# A nanobody on the helical face of a TPR protein

The surface this nanobody covered was mostly helical, a hydrophobic patch bordered by glutamates. It belonged to Tetratricopeptide TPR_2 from Methanomicrobiales.

Target sequence: MFWREIELNPEEPAIWDNLGDCYEMIGESEKAIEAYFRSIELGLEDPEVYMRLADLLISQGDYEESLELFDLIITMTPDDAEVWKVRADILYELSRYSEALESVNTG

Starting nanobody: QVQLVESGGGSVQAGGSLRLSCAASGNISSFKAMGWFRQGPGKEREGVASILISYGITYYTDSVKGRFTISQDNAKNTIYLQMNSLKPEDTAMYFCAGSKRLKFPMLEPENYDYWGRGTQVTVSS

The two are predicted to dock like this:
């Protein structure tokens, strides 16, 4: 049933999200990243997917891109203090200490 | 101020090919995304193809999938659009665009802040 859904609905964001999860589980991080970006492009508005992608980017050393994703997450969940805290951690890794402090204080 | 300059437009018969180039006056690695957009007569500007510069991940509007290929050459600070199997409905002014932020969807013109002046592509039947 769901294989048929994948075949018939390749433009569905949830299918690409599921594919990203599968690639992550088998250690194919670059393919997981591409699948998650594809899901977001197709209109997925789930902050959990953005957070999984951001975590993968951090593990690859891509702190600048991860920060961009956290800024998008904040537009979806502006009251989530943990999101602001993680954003501050990313800023700290980038040596942007004043912005990191402001992010903690905003959260 | 980074400027984007398109070239390679022209007239071609249906089934033909063209390759568009977009040269940036600065380092294209400063962009998070770049893309090609088009505007046909009496129509709204629409996304054709875009690329995440750091990852090489590409996006295409459905009508050009399998026919058009976006690519980048960082050494030349240039992106390209290879257009094969051209159709009359591909006739449009083609624009190069760039964004210094990640904004989705990648084919939405409003998510891009840097624009070239455009190059005309005309496909005759």

Residues are numbered sequentially along each chain, without an antibody numbering scheme. Nothing here was measured at the bench: every structure and every effect on binding came from prediction.

The target's patch included F37, I40, L57, L69 and L72, with E41, E65 and E68 around it. The binder's CDR2 lay over F37, while CDR3 reached from E41 to E68. Each candidate was made from the current lead, initially the starting nanobody, and compared with it.

## CDR3 and its neighbours

With L102->Y and L107->R, both in CDR3, the first candidate was expected to be a stronger binder. The leucine at 102 had rested against the target's E65, E68 and L69. Tyrosine gave up L69 but reached F37 and hydrogen-bonded to E65. At 107, a glancing contact with the target's E41 became hydrogen bonds and a salt bridge. Either replacement could have helped, and both entered the current lead.

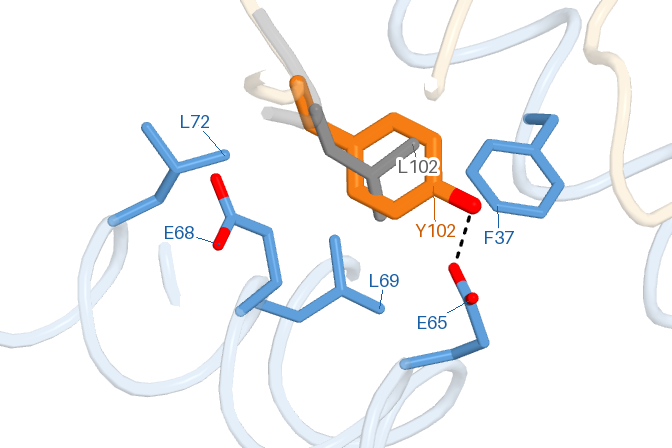
L102->Y near target F37, E65, E68 and L69, with the old side chain gray, the new one orange and target residues blue. Only one of the repeated predictions is pictured each time, with dashes for its possible hydrogen bonds; some don't hold up in repeat predictions, and the text doesn't count them.

L52->V in CDR2, together with R107->N, left the expected binding about the same. Valine touched the target's F37 as leucine had. Asparagine lost the salt bridge to E41 but kept a backbone hydrogen bond, suggesting that the charge was dispensable. The current lead stayed.

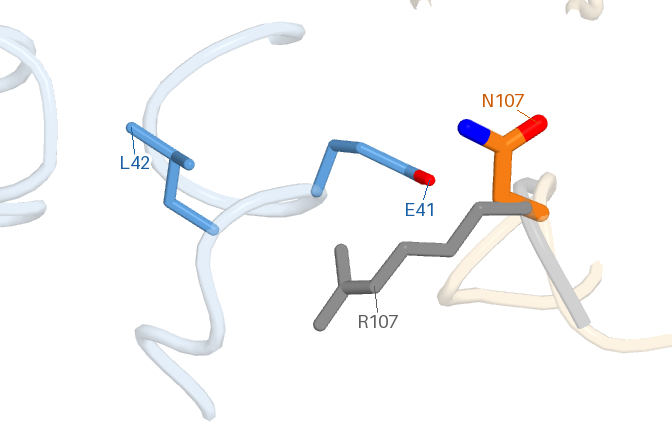
R107->N beside target E41 and L42.

Y102->S with F104->Y was expected to make a far weaker binder. Serine hydrogen-bonded to the target's E65 and E68 but no longer reached F37. The ring at 104 still met F37, I40 and L72, now bringing a hydroxyl to that oily patch. Lost packing or a poorly accommodated polar group could explain the drop.

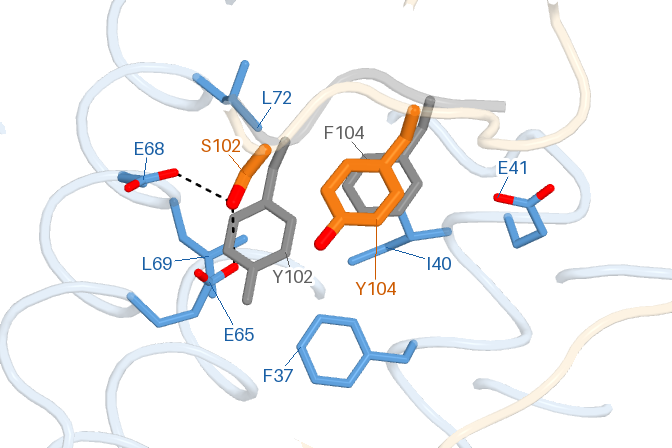
Y102->S and F104->Y among target F37, I40, E65, E68 and L72.

A far weaker binder was also expected from P105->A and M106->Y. Both original residues had leaned on the target's E41, and the candidate could not be placed with confidence. Losing proline's rigidity or adding a bulky ring may have disturbed CDR3.

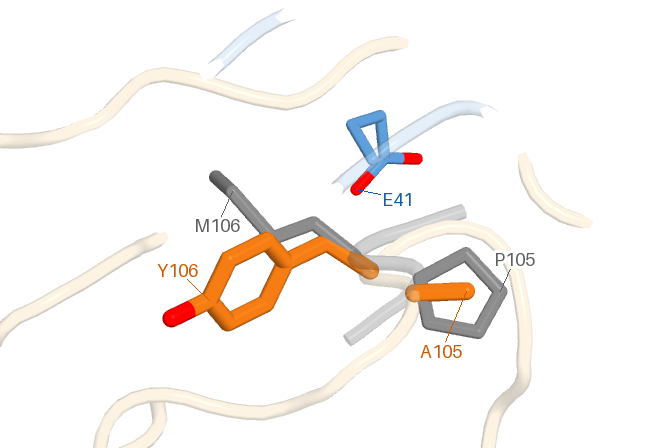
P105->A and M106->Y next to target E41.

## The CDR2 side of the interface

The candidate carrying I57->L and R101->D was expected to bind far more weakly. The binder's residue 57 merely shifted from the target's I33 and E34 to E34 and F37. In CDR3, however, a salt bridge with the target's E68 gave way to two neighbouring negative charges, making repulsion the likelier cause.

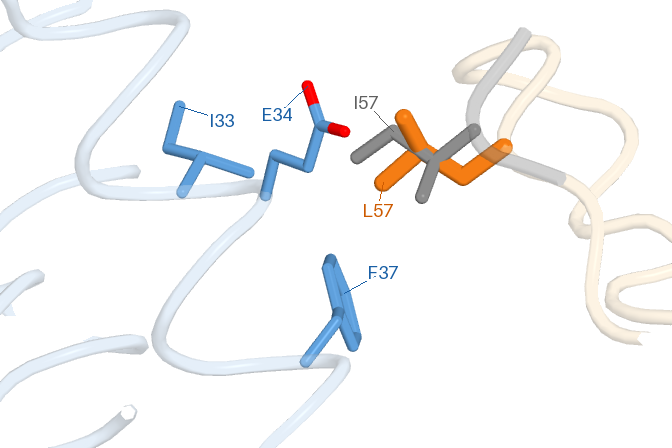
I57->L beside target I33, E34 and F37.

For I57->K with P105->H, the expectation was a much weaker binder. No reliable arrangement emerged to explain it. The pair put a charge where isoleucine had touched the target's I33 and E34, and removed the proline beside E41.

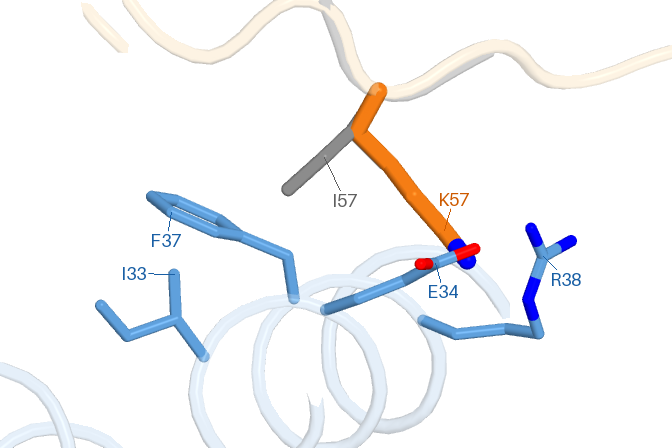
I57->K near target I33, E34 and F37, with the variant laid onto the earlier design's pose.

Y59->V and R107->L gave a candidate expected to bind about as well as the current lead, which was retained. Valine kept contact with the target's E41 but lost tyrosine's packing on R38 and its hydrogen bond to the F37 backbone. Leucine only brushed E41. Those lost interactions apparently mattered little here.

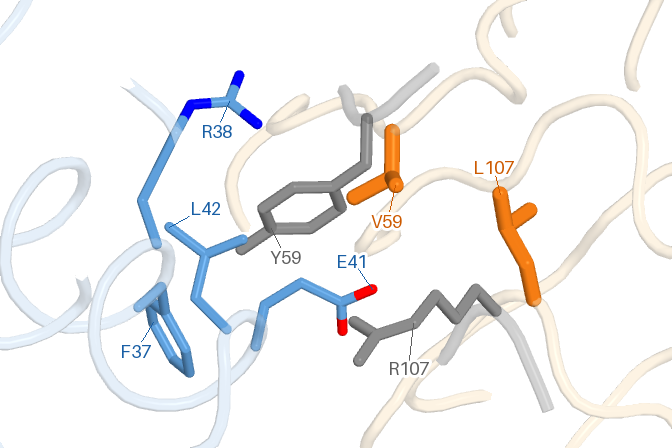
Y59->V and R107->L near target F37, R38 and E41.

Replacing Y59->K and R101->Y produced what was expected to be a far weaker binder, and its position on the target was uncertain. Lysine would have brought a positive charge near the target's R38, while tyrosine could not preserve the salt bridge to E68. Either might have been costly.

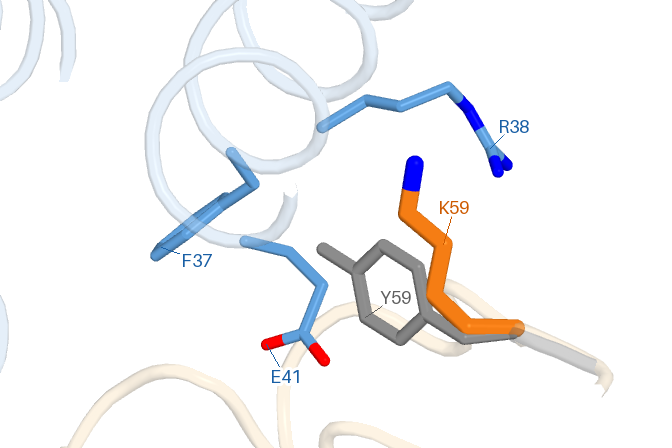
Y59->K near target F37, R38 and E41, overlaid on the earlier design's pose.

With S54->L and Y102->D, binding was expected to be much weaker. Both original side chains had hydrogen-bonded to the target's E65. The model found no convincing complex, perhaps because leucine could not supply that bond and aspartate would face E65 and E68 with a like charge.

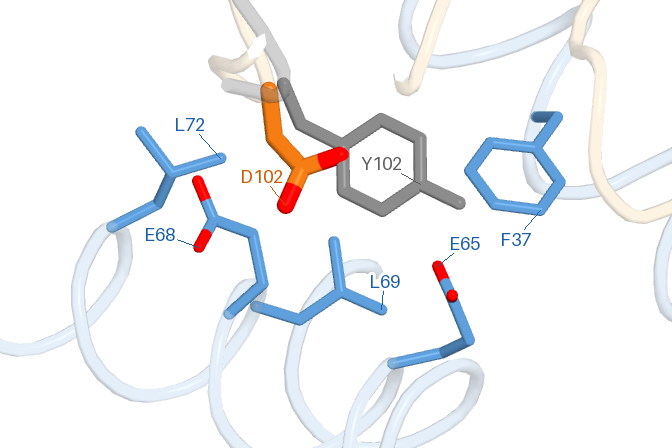
Y102->D among target F37, E65 and E68, overlaid on the earlier design's pose.

Y55->D plus R107->Y was likewise expected to give a far weaker binder, without a dependable placement. The binder's Y55 had covered the target's F37, L57 and E65 and hydrogen-bonded to its D62. Aspartate would trade that broad ring for a charge near other acids, though a tyrosine beside E41 may also have hurt.

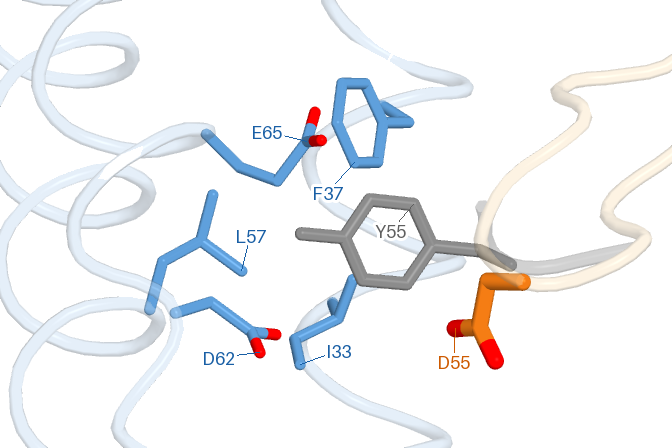
Y55->D near target F37, L57, D62 and E65, overlaid on the earlier design's pose.

## The acidic rim

K32->R in CDR1 and R107->K yielded a candidate expected to be a stronger binder. The salt bridge from residue 32 moved from the target's E65 to E68. Lysine at 107 kept only the backbone hydrogen bond to E41, and the binder's Y102 lost its bond to E65. These contacts did not readily explain the gain. Both replacements joined the current lead.

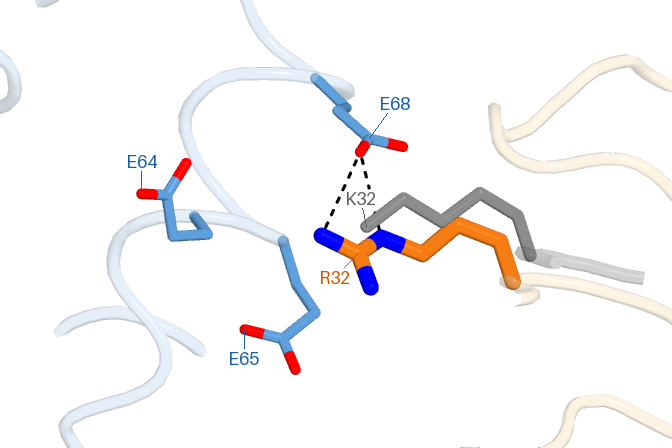
K32->R beside target E64, E65 and E68.

Next came R32->K and R101->H, and the expectation was a stronger binder. Lysine lay against the target's E68 without a salt bridge. The arginine at 101 had by then been only grazing E68, whereas histidine packed against it and formed a hydrogen bond, perhaps because its shorter side chain fitted better. This pair became the current lead, restoring the original K32.

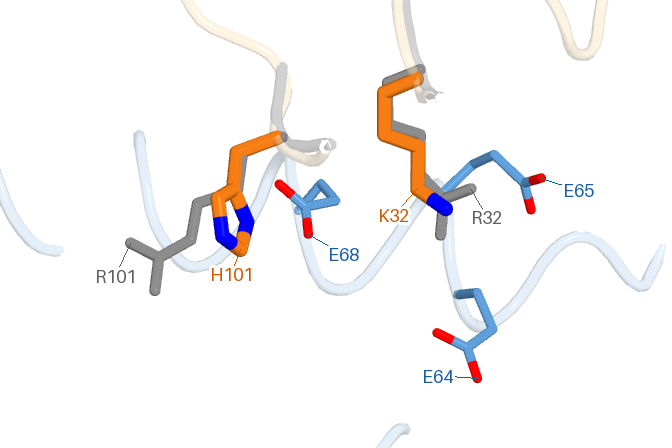
R32->K and R101->H near target E64, E65 and E68.

## The hydrophobic patch and its borders

F104->D with M106->K was expected to make a much weaker binder. The phenylalanine had sat on the target's F37, I40 and L72, and the methionine on E41. No trustworthy complex was obtained, plausibly because burying an aspartate on hydrophobic side chains is costly.

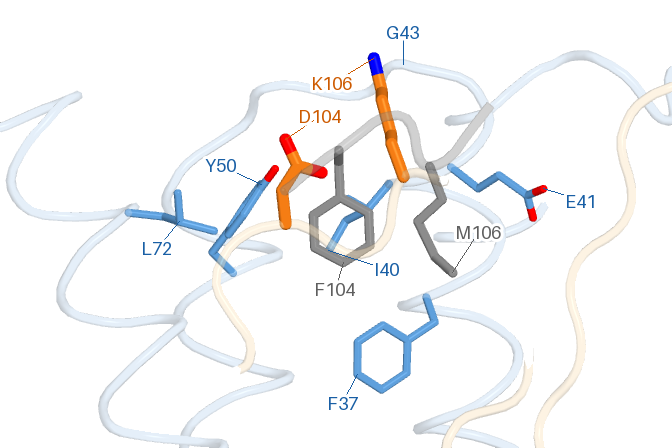
F104->D and M106->K near target F37, I40, E41 and L72.

Far weaker binding was expected for Y59->Q and F104->Y, with the placement again unresolved. Glutamine removed the ring beside the target's R38 and E41. Because valine had been tolerated at 59, and F104->Y had already accompanied a large drop, suspicion fell on the hydroxyl at 104, though it was never tested alone.

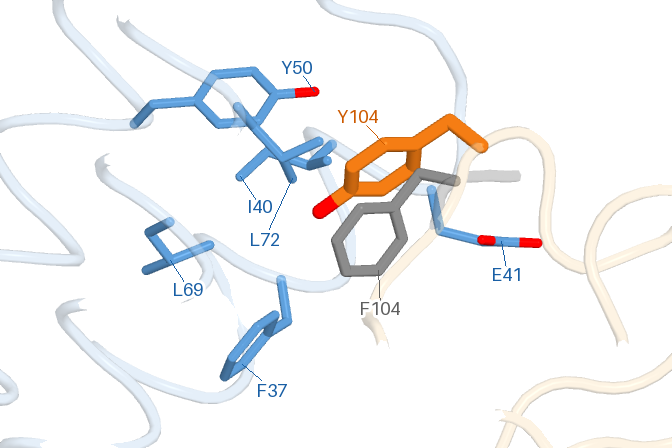
F104->Y near target F37, I40 and L72, overlaid on the earlier design's pose.

The H101->T and M106->F candidate was expected to be a far weaker binder. Threonine scarcely reached the target's E68, and the binder's Y102 lost its backbone bond to that residue. Phenylalanine kept the backbone bond to E41 but not methionine's packing. New contacts elsewhere, including a salt bridge from the binder's K32 to E65, apparently did not compensate.

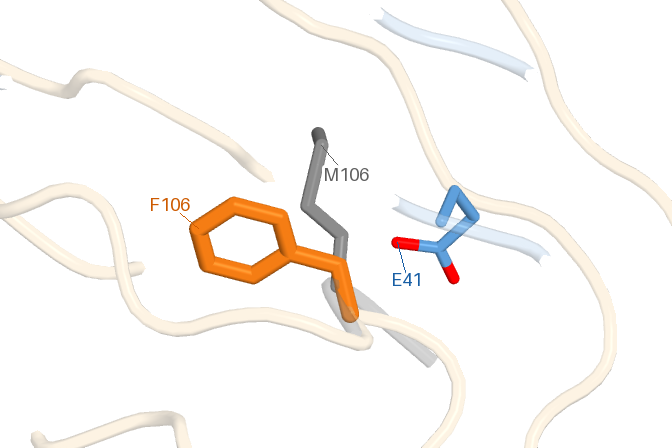
M106->F beside target E41.

H101->K and Y102->L pointed to an expected weaker binder. Lysine made little contact with the target's E68 despite its complementary charge. Leucine stayed on E65 and E68 but let go of F37 and L69, so the loss could have come from either position.

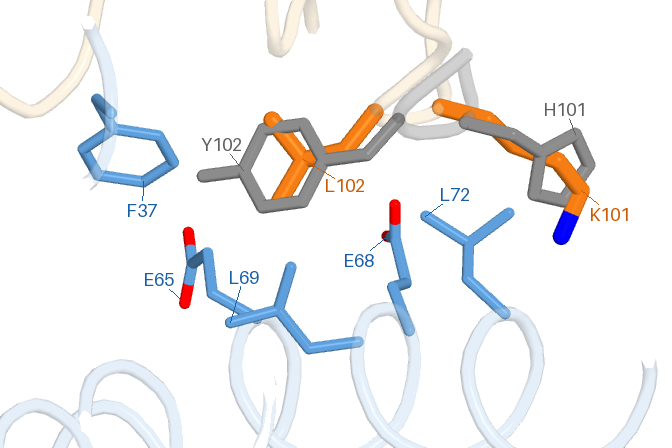
H101->K and Y102->L near target F37, E65, E68 and L69.

Together, I57->K and Y59->I were expected to give a much weaker binder, and the model could not settle on a complex. The original pair had spanned the target's I33, E34, R38 and E41. Lysine at 57 had now accompanied a large drop twice, hinting that the site preferred a hydrophobic residue.

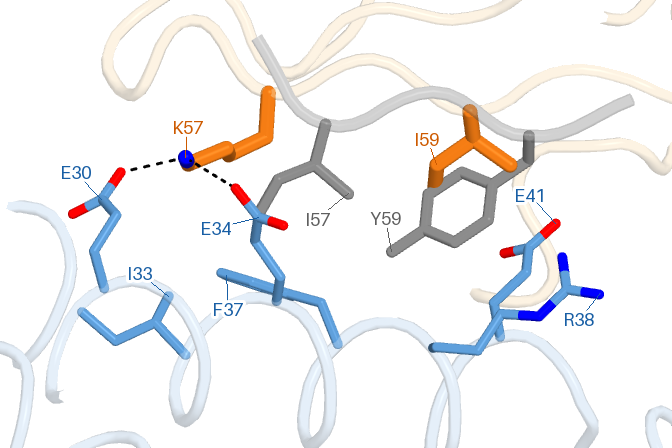
I57->K and Y59->I near target I33, E34, F37, R38 and E41.

From H101->Y and K107->N, a far weaker binder was expected. Tyrosine lost histidine's hydrogen bond to the target's E68, asparagine hardly met E41, and the binder's Y102 slipped off F37. Asparagine had been tolerated earlier, so the larger ring at 101 seemed the likelier cause.

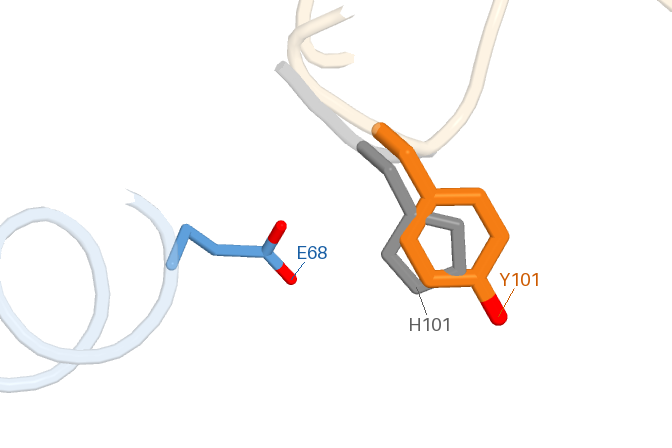
H101->Y beside target E68.

Y55->W with Y102->F was expected to be a weaker binder. Tryptophan kept most of tyrosine's contacts, including the hydrogen bond to the target's D62, but lost I33. Phenylalanine retained E65, E68 and L69 but lost F37. Even these conservative replacements seemed to loosen the fit.

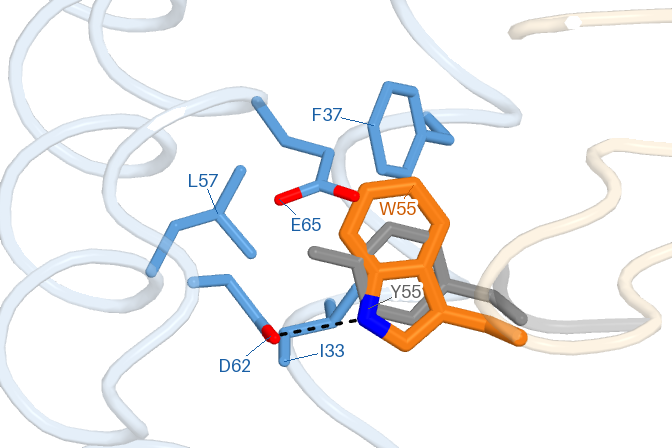
Y55->W near target I33, F37, L57, D62 and E65.

## The whole interface

The best design was the lead established by R32->K and R101->H. It differed from the start by R101->H, L102->Y and L107->K, had a confidently modelled interface, and was expected to be a far stronger binder than the starting nanobody.

Final sequence: QVQLVESGGGSVQAGGSLRLSCAASGNISSFKAMGWFRQGPGKEREGVASILISYGITYYTDSVKGRFTISQDNAKNTIYLQMNSLKPEDTAMYFCAGSKHYKFPMKEPENYDYWGRGTQVTVSS

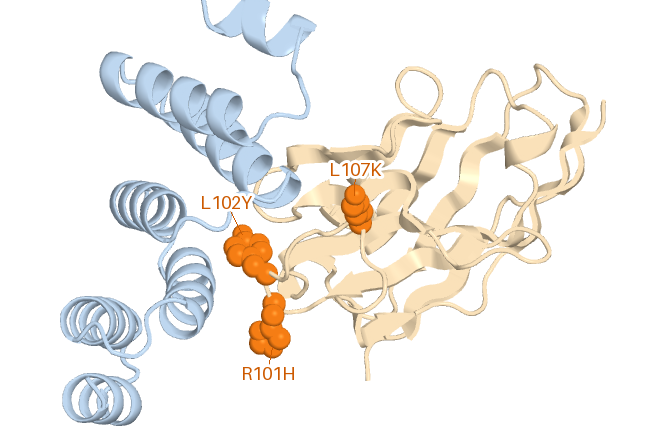
The final complex, with the target pale blue, the binder pale orange and side chains that differ from the start as orange spheres.

The predictions favored aromatic cover around the target's F37. The binder's F104 supplied a nonpolar ring against F37, I40 and L72. Its Y55 and Y102 bridged hydrophobic residues and the acidic rim, and its I57 rested on I33 and E34.

At the rim, fit appeared to count for more than salt bridges. The favored design had a small hydrogen-bonding S54 at the target's E65, a compact H101 at E68, and P105 followed by a flexible M106 at E41. Binder positions 52, 59 and 107 accepted some variation.

Since replacements always came in pairs, individual effects remained inferences. With that caution, the predictions argued against acidic side chains at binder positions 55, 101, 102 and 104, a hydroxyl at 104, lysine at 57, tyrosine at 101 and bulky rings at 106.